User: What is the target, and how does the starting design sit on it?

Expert: The target is a DUF3872 domain-containing protein from Bacteroidota, possibly a single domain of it.

Target sequence: MKLFFIIHFFLVAAIYGCRDAKPVLIQEFIPGTYIRFSSHELGKEHDTLTISVQNENATQYKITRRWKYERTGEAPEYQLIKTAGIYRDTENLLEDMDTGDLYSFDLKQNCLFIGTIKYQML

Starting binder, a 92-residue minibinder: MEEEERERRERKFERYMRYFYDRLIRLRRKMAEAEEEEDEFRLLRELYRRREELKRMLESAPSEDADEVKSLLEEFQEVYEELLERYERRRR

Co-folded model of the target and the binder:
Amino acid sequence: MKLFFIIHFFLVAAIYGCRDAKPVLIQEFIPGTYIRFSSHELGKEHDTLTISVQNENATQYKITRRWKYERTGEAPEYQLIKTAGIYRDTENLLEDMDTGDLYSFDLKQNCLFIGTIKYQML
Amino acid sequence: MEEEERERRERKFERYMRYFYDRLIRLRRKMAEAEEEEDEFRLLRELYRRREELKRMLESAPSEDADEVKSLLEEFQEVYEELLERYERRRR
Repeated sequence: MKLFFIIHFFLVAAIYGCRDAKPVLIQEFIPGTYIRFSSHELGKEHDTLTISVQNENATQYKITRRWKYERTGEAPEYQLIKTAGIYRDTENLLEDMDTGDLYSFDLKQNCLFIGTIKYQML
Repeated sequence: MEEEERERRERKFERYMRYFYDRLIRLRRKMAEAEEEEDEFRLLRELYRRREELKRMLESAPSEDADEVKSLLEEFQEVYEELLERYERRRR
């Protein structure tokens, strides 16, 4: 009987420890630079996202996108786009208020996703 | 813990489905308004990204959600193929 209680205590402690072990609020993770390279039937794309916090409670963000696009057989094009994002804690998503894009974040993989397309944090 | 996680997953799925339906409506409107090759290319680029997003979403979808994701993916695929044919014709 006493061994059973000891095992149960360790299971509970392990659950709580995992829950709190090195927690980073998603909002603390969001600021940074993220990159993606893609090659496909329309061409090649280098996409760089720089996200910075705009307010003290980390609910508003500035998103700067640097896009290099090389159409098959043509010279590269470059674009710089600046937009604003609002963090929606009910879904744990950052919504770009100008484009409607939905960003999700994976702290374990050190990345973000726009929809399901992965951008790796630098 | 299990019920809260399931509810969060369901809210996230519903948010993404609404997002994709809203994008599809906007893309169809922009496609009807497109008059130049560059407009068509920008739309193709966006359509390609949305199609790839849905393919990945389908790969990870639970069986109860898969049919809805697949149906939406097929709509985006049809729009992409239609616009690609129009774009390639213009470039000839």

All structures and binding effects here are computed, not measured. The binder's first helix lies against target Glu91, Glu95 and the stretch from Thr99 to Leu102. Its second helix crosses the target's strands, from Tyr69 and Arg71 past His40 to Thr116 and Ile117. The third adds polar contacts with target Glu41 and Glu74. Each round makes substitutions in the parent, the best binder so far, and is compared with it.

User: Do Lys12Ile, Tyr48His and Arg49Phe together leave binding intact?

Expert: Yes, and they are predicted to improve it, so this becomes the parent. Arg49 forms salt bridges with target Glu45 and Asp47 and a hydrogen bond to Tyr119, but sits near the target's positive Arg36 and Arg65. Phe49 instead packs against target Arg36, Ile114 and Ile117, plausibly replacing repulsion with nonpolar contact. His48 keeps the contact with target His40 but loses Glu41, while position 12 remains marginal. No single substitution can take the credit.

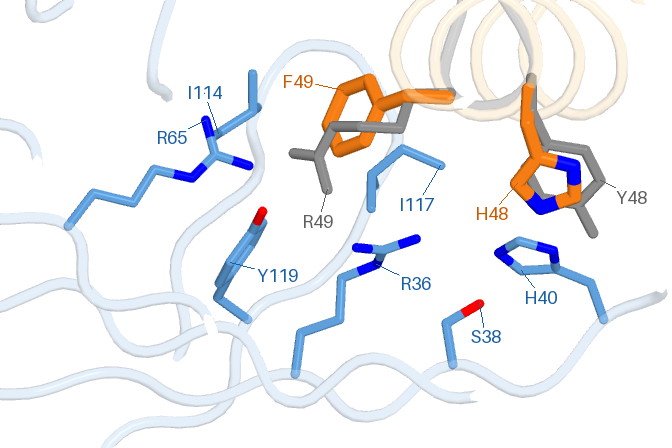
Arg49Phe and Tyr48His near target Arg36, His40, Ile114 and Ile117, with old side chains gray, new ones orange and target residues blue. These views use one predicted model apiece and draw its polar contacts as dashes; the text follows the consensus of the predictions, so the two can differ.

User: Do Leu44Met and Phe49Tyr improve recognition of the target?

Expert: No, predicted recognition worsens sharply, and the parent stays. The variant has no reliable docked position, so its contacts cannot be read. In the parent, Leu44 only grazes target Leu42, while Phe49 rests on a largely nonpolar patch. Burying tyrosine's hydroxyl there could be costly, but the methionine may also be responsible.

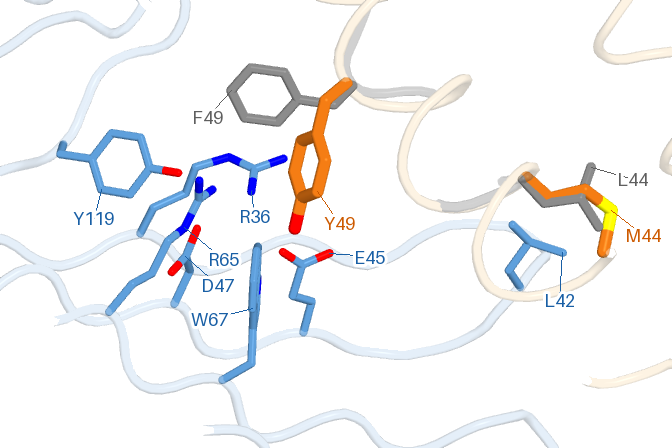
Phe49Tyr and Leu44Met, overlaid on the parent's pose, near target Arg36, Leu42 and Tyr119.

User: Do Phe41His, Glu53Lys and Arg56Asn bring about stronger binding than the parent's?

Expert: No, predicted binding weakens greatly, and the set is dropped. Again no dependable pose emerges. The parent's Phe41 lies against target Tyr69 and Arg71, Glu53 against target Gly115 to Ile117, and Arg56 against target Thr116. A more polar ring at 41 or reversed charge at 53 might disturb this seating, but the effects cannot be separated.

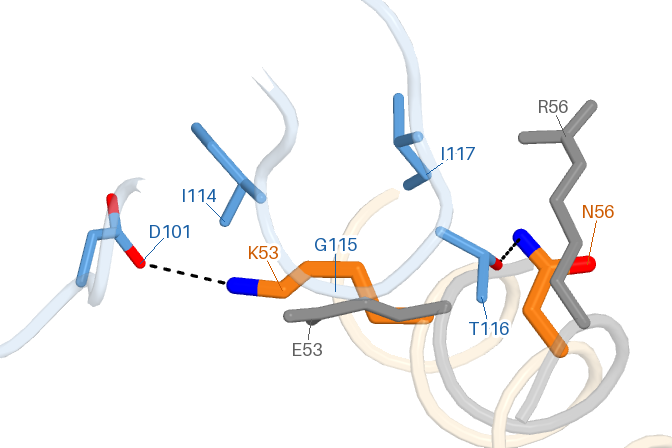
Glu53Lys and Arg56Asn beside target Gly115, Thr116 and Ile117.

User: Does Arg56Asn alone make the association less stable?

Expert: No, the modelled association becomes more stable, and Asn56 is carried forward. Arginine merely rests against target Thr116, whereas asparagine keeps that packing and hydrogen-bonds to both its backbone and its side chain. A short amide seems well matched to this loop. The previous round's loss therefore probably involves Phe41His, Glu53Lys or both.

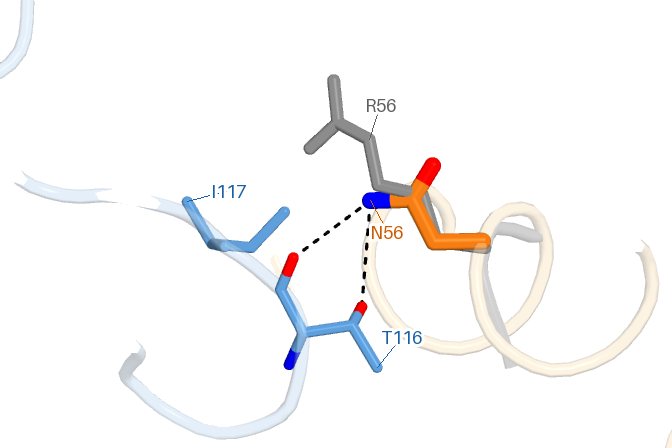
Arg56Asn next to target Thr116 and Ile117.

User: Are Arg23Glu, Glu52Gly and Tyr87Glu bad news for binding?

Expert: Yes, very bad news in the prediction, so none is kept. Arg23 hydrogen-bonds to the backbone of target Thr99 and pairs with target Asp101. Glu23 does neither and brings negative charge toward an acidic site. Glu87 loses the tyrosine's hydrogen bond to target Arg71. Position 52 hardly meets the target either way, though glycine may loosen the second helix. Phe49 also loses contact with target Tyr119, and new contacts from His48 and Arg51 evidently do not compensate.

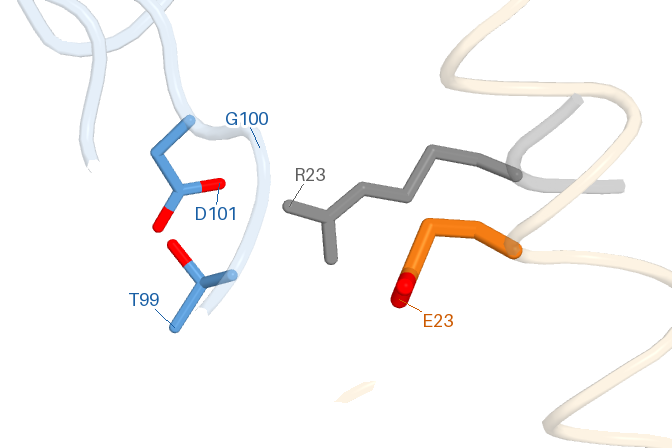
Arg23Glu beside target Thr99, Gly100 and Asp101.

User: Would you expect Tyr16Leu, Glu38Gln and Glu52Tyr to destabilise the complex?

Expert: Yes, it is likely to be severely destabilised, and the parent stands. The prediction cannot place this variant with confidence. In the parent, Tyr16 packs against target Leu102 and Gly115, and Glu38 forms a salt bridge with target Arg71 that neutral glutamine cannot make. A bulky Tyr52 might also crowd target Thr116 and Ile117, though that is conjecture.

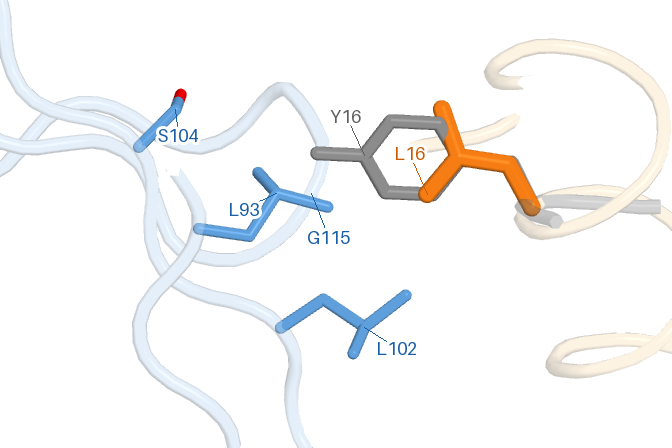
Tyr16Leu, overlaid on the parent's pose, near target Leu102 and Gly115.

User: Does binding survive Arg45Gln with Asn56Lys?

Expert: No, the pair is predicted to impair it badly and is discarded. Gln45 still leans on target Tyr69 but loses arginine's hydrogen bond to target Gln79. Lys56 lies against target Thr116 and Ile117 without asparagine's hydrogen bonds. Since the long, positive Arg56 also fares worse than asparagine, position 56 is the likelier cause.

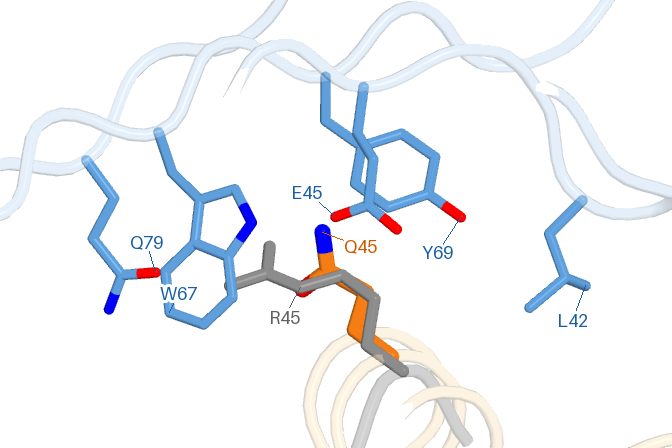
Arg45Gln near target Trp67, Tyr69 and Gln79.

User: Do Tyr16Leu and Tyr19Asn confer better recognition?

Expert: Yes, predicted recognition improves, and this is the new parent. Leu16 keeps the packing on target Leu102 but leaves Gly115. Tyr19 covers target Gly100 to Leu102 and hydrogen-bonds to Asp101, whereas Asn19 hydrogen-bonds to the backbone of Gly100. Meanwhile Ile12 settles on target Leu93, and Glu53 on target Gly115. Smaller side chains may let the helices seat better, although neither substitution is tested alone. Leu16 is evidently tolerable here, which casts suspicion on its earlier companions, Gln38 and Tyr52.

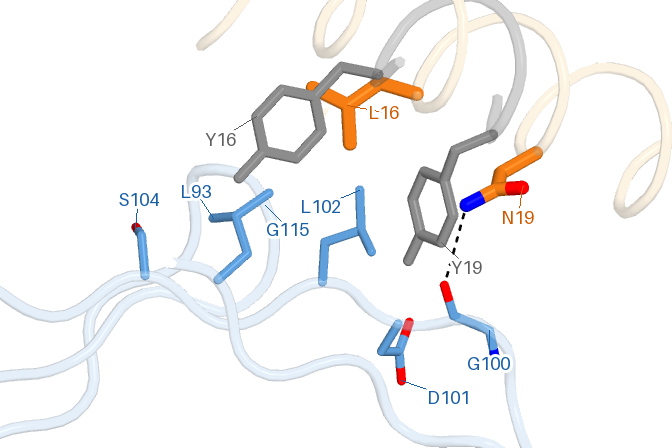
Tyr19Asn and Tyr16Leu facing target Gly100, Asp101 and Leu102.

User: Does Arg45Val give stronger binding than this parent?

Expert: No, predicted binding roughly matches the parent's, so Arg45 stays. Valine packs against target Trp67 and Tyr69 as arginine does, but cannot hydrogen-bond to target Gln79. That bond appears dispensable, and covering the aromatic rings may be what counts. This adds to the suspicion about Lys56.

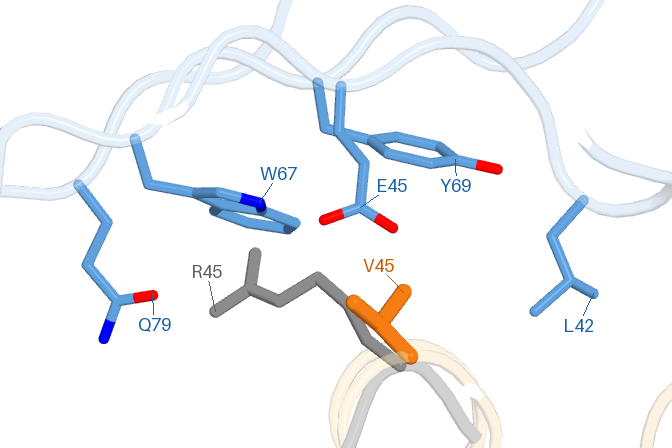
Arg45Val against target Trp67 and Tyr69, near Gln79.

User: Does Arg51Glu make the association less stable?

Expert: No, computed stability is about the same, and the parent is retained. Neither side chain has a lasting contact with the target, which probably explains why reversing the charge matters so little. Neighbouring Glu52 gains a salt bridge with target Arg36 and packing on Ile117, without net benefit.

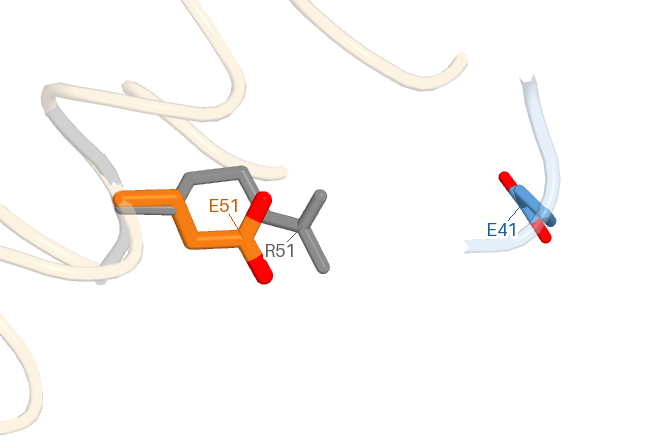
Arg51Glu with target Glu41.

User: Is Arg8Phe bad news for binding?

Expert: No, it is predicted to be neither good nor bad, and it is not adopted. Phenylalanine keeps arginine's packing against target Glu91 but loses the hydrogen bond to its backbone. That bond, near the start of the first helix, seems to contribute little.

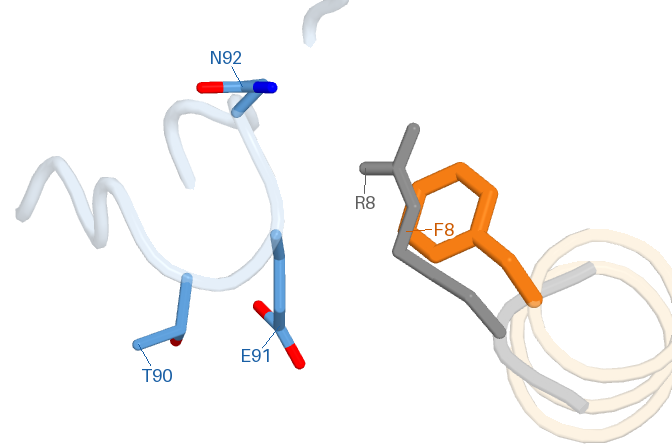
Arg8Phe beside target Thr90, Glu91 and Asn92.

User: Would you expect Glu2Ser, Arg8Phe and Arg15Leu to destabilise the complex?

Expert: No, its stability likely stays much the same, as does the parent. Position 2 is clear of the target, and Phe8 behaves as before. Leu15 gives up salt bridges with target Glu91 and Glu95 but still packs on Leu102, while Ile12 and Leu16 lose their packing on target Leu93 and Leu102. The contacts do not explain why this costs so little, though exposed salt bridges often add little in water.

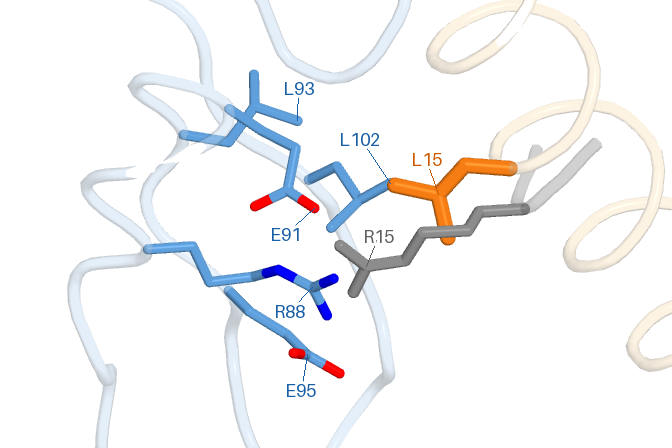
Arg15Leu near target Glu91, Glu95 and Leu102.

User: Do Arg15Tyr, Asn56Tyr and Arg91Tyr leave binding intact?

Expert: No, predicted binding is heavily impaired, and all are dropped. Tyr15 exchanges the salt bridges for a hydrogen bond to target Glu95 and packs on target Leu93 and Leu102. Tyr56 touches target Thr116 and Ile117 but lacks asparagine's hydrogen bonds. Tyr91 loses the salt bridge with target Glu74, and Leu44 comes away from target Leu42. Because leucine at 15 does without the salt bridges, the inference points to positions 56 and 91, or to tyrosine's bulk at 15.

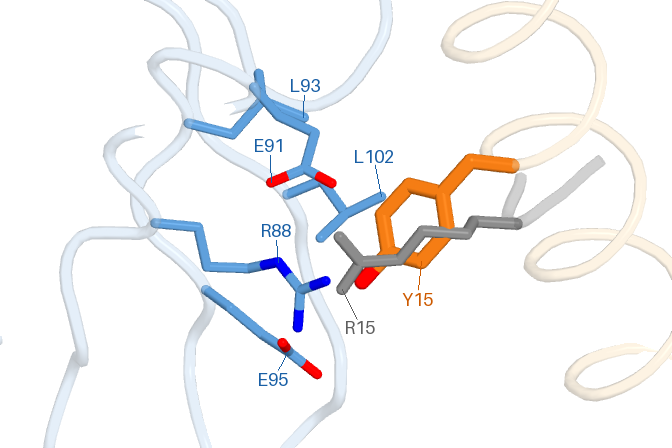
Arg15Tyr near target Leu93, Glu95 and Leu102.

User: Do Asp22Arg and Arg45Val improve recognition?

Expert: No, predicted recognition is essentially unaffected, so the parent remains. Position 22 has no consistent target contact with either charge. Val45 again covers target Trp67 and Tyr69, and the lost bond to Gln79 has no evident cost.

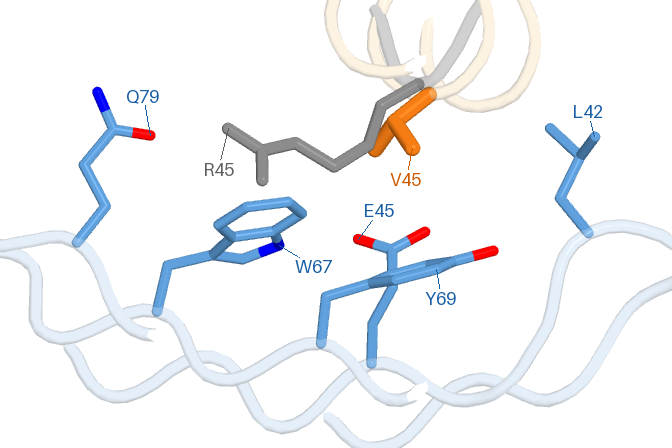
Arg45Val with target Trp67, Tyr69 and Gln79.

User: Do Leu16Val, Phe41Leu and Glu53Ser strengthen binding?

Expert: No, modelled binding is far weaker, and the set is rejected. The shorter Val16 scarcely reaches target Leu102, and Ile12 loses target Leu93. Leu41 still contacts target Tyr69 and Arg71 and adds Leu42, but has no flat ring to lay against them. Ser53 gains hydrogen bonds to target Thr116 while leaving Gly115, and Arg45 trades target Gln79 for a salt bridge with target Glu45. Poorer packing may outweigh these new polar contacts, though the culprit is unresolved.

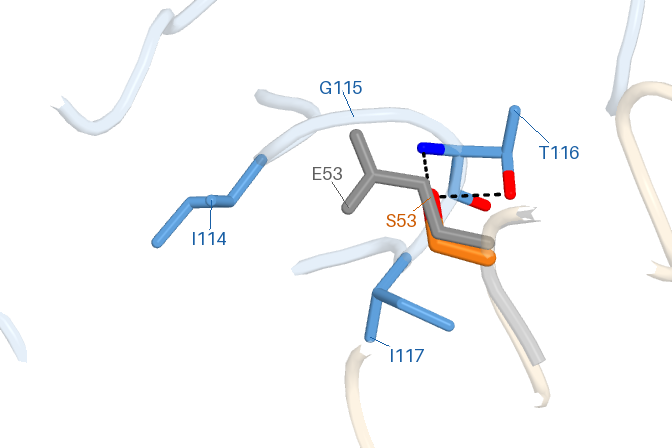
Glu53Ser beside target Gly115, Thr116 and Ile117, with the parent overlaid on the new pose.

User: Does combining Arg8Phe and Arg45Val make the association less stable?

Expert: No, predicted stability barely changes, and the parent is kept. Phe8 packs on target Glu91, and Val45 on target Trp67 and Tyr69. The hydrogen bonds made by these arginines seem expendable even when removed together.

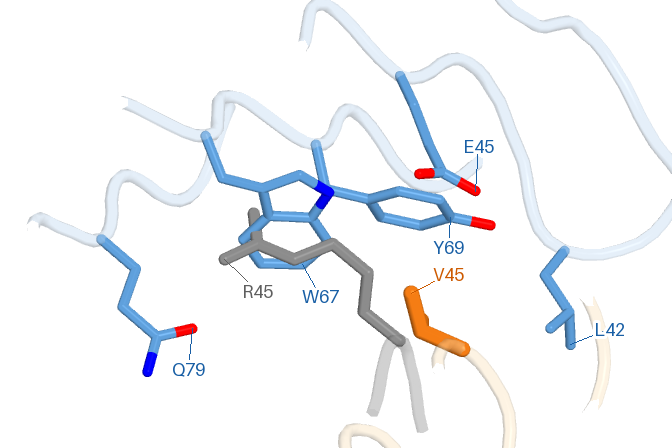
Arg45Val alongside target Trp67 and Tyr69.

User: Are Leu44Glu, Arg50Ser and Arg51His bad news?

Expert: Yes, they are predicted to do serious harm, and none is carried forward. Glu44 keeps contact with target Leu42 and gains a hydrogen bond to Tyr69 and a salt bridge with Arg71. Ser50 loses the salt bridge with target Asp101, and position 51 stays out of contact. The binder also shifts, breaking the links from Arg23 to target Thr99 and from Glu38 to target Arg71. Glu44 may compete for that arginine, or losing Arg50 may release an anchor.

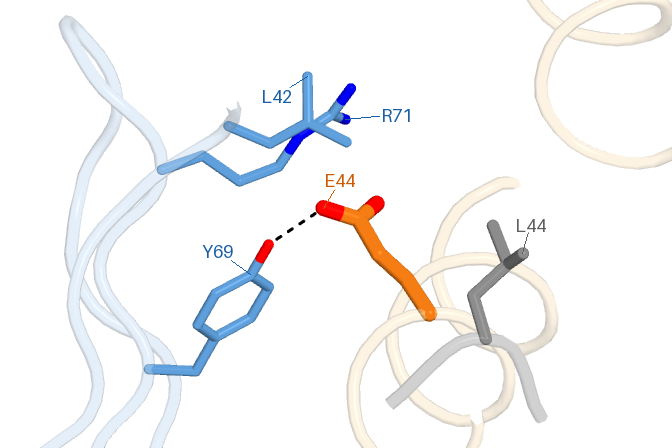
Leu44Glu near target Leu42, Tyr69 and Arg71.

User: Which design comes out best, and what does this target want from a binder?

Expert: The best is the parent from the eighth round, carrying Lys12Ile, Tyr16Leu, Tyr19Asn, Tyr48His, Arg49Phe and Arg56Asn. It is predicted to bind far better than the start, with a confidently modelled interface.

Final sequence: MEEEERERRERIFERLMRNFYDRLIRLRRKMAEAEEEEDEFRLLRELHFRREELKNMLESAPSEDADEVKSLLEEFQEVYEELLERYERRRR

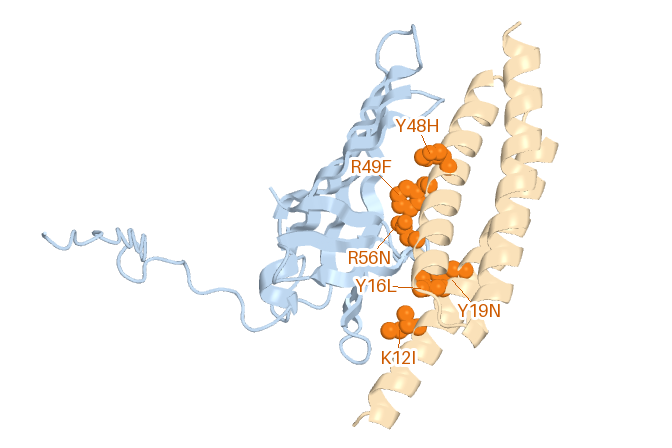
The whole final complex, with the target pale blue, the binder pale orange and side chains that differ from the start as orange spheres.

The predictions favor a short amide at binder position 56, hydrogen-bonding to target Thr116, which is the only gain traced to a single substitution. On evidence from combined changes, they also favor Phe49 on target Arg36, Ile114 and Ile117, Phe41 on target Tyr69 and Arg71, and His48 on target His40. Along the first helix they favor modest side chains: Ile12 and Leu16 on target Leu93 and Leu102, and Asn19 at the backbone of target Gly100.

The preferred designs keep complementary charges, with Arg23 and Arg50 facing target Asp101, Glu37 and Glu38 facing target Arg71, and Arg91 facing target Glu74. They also keep Leu44 on target Leu42 and Glu53 along target Gly115 to Ile117. Positions 2, 22 and 51 look permissive, while 8, 15 and 45 accept the phenylalanine, leucine and valine that respectively preserve some packing.

The predictions argue against long or bulky residues at 56. More tentatively, since these changes come in groups, they discourage acids at 23 or 44, replacing the phenylalanines at 41 or 49, and shrinking 16 to valine.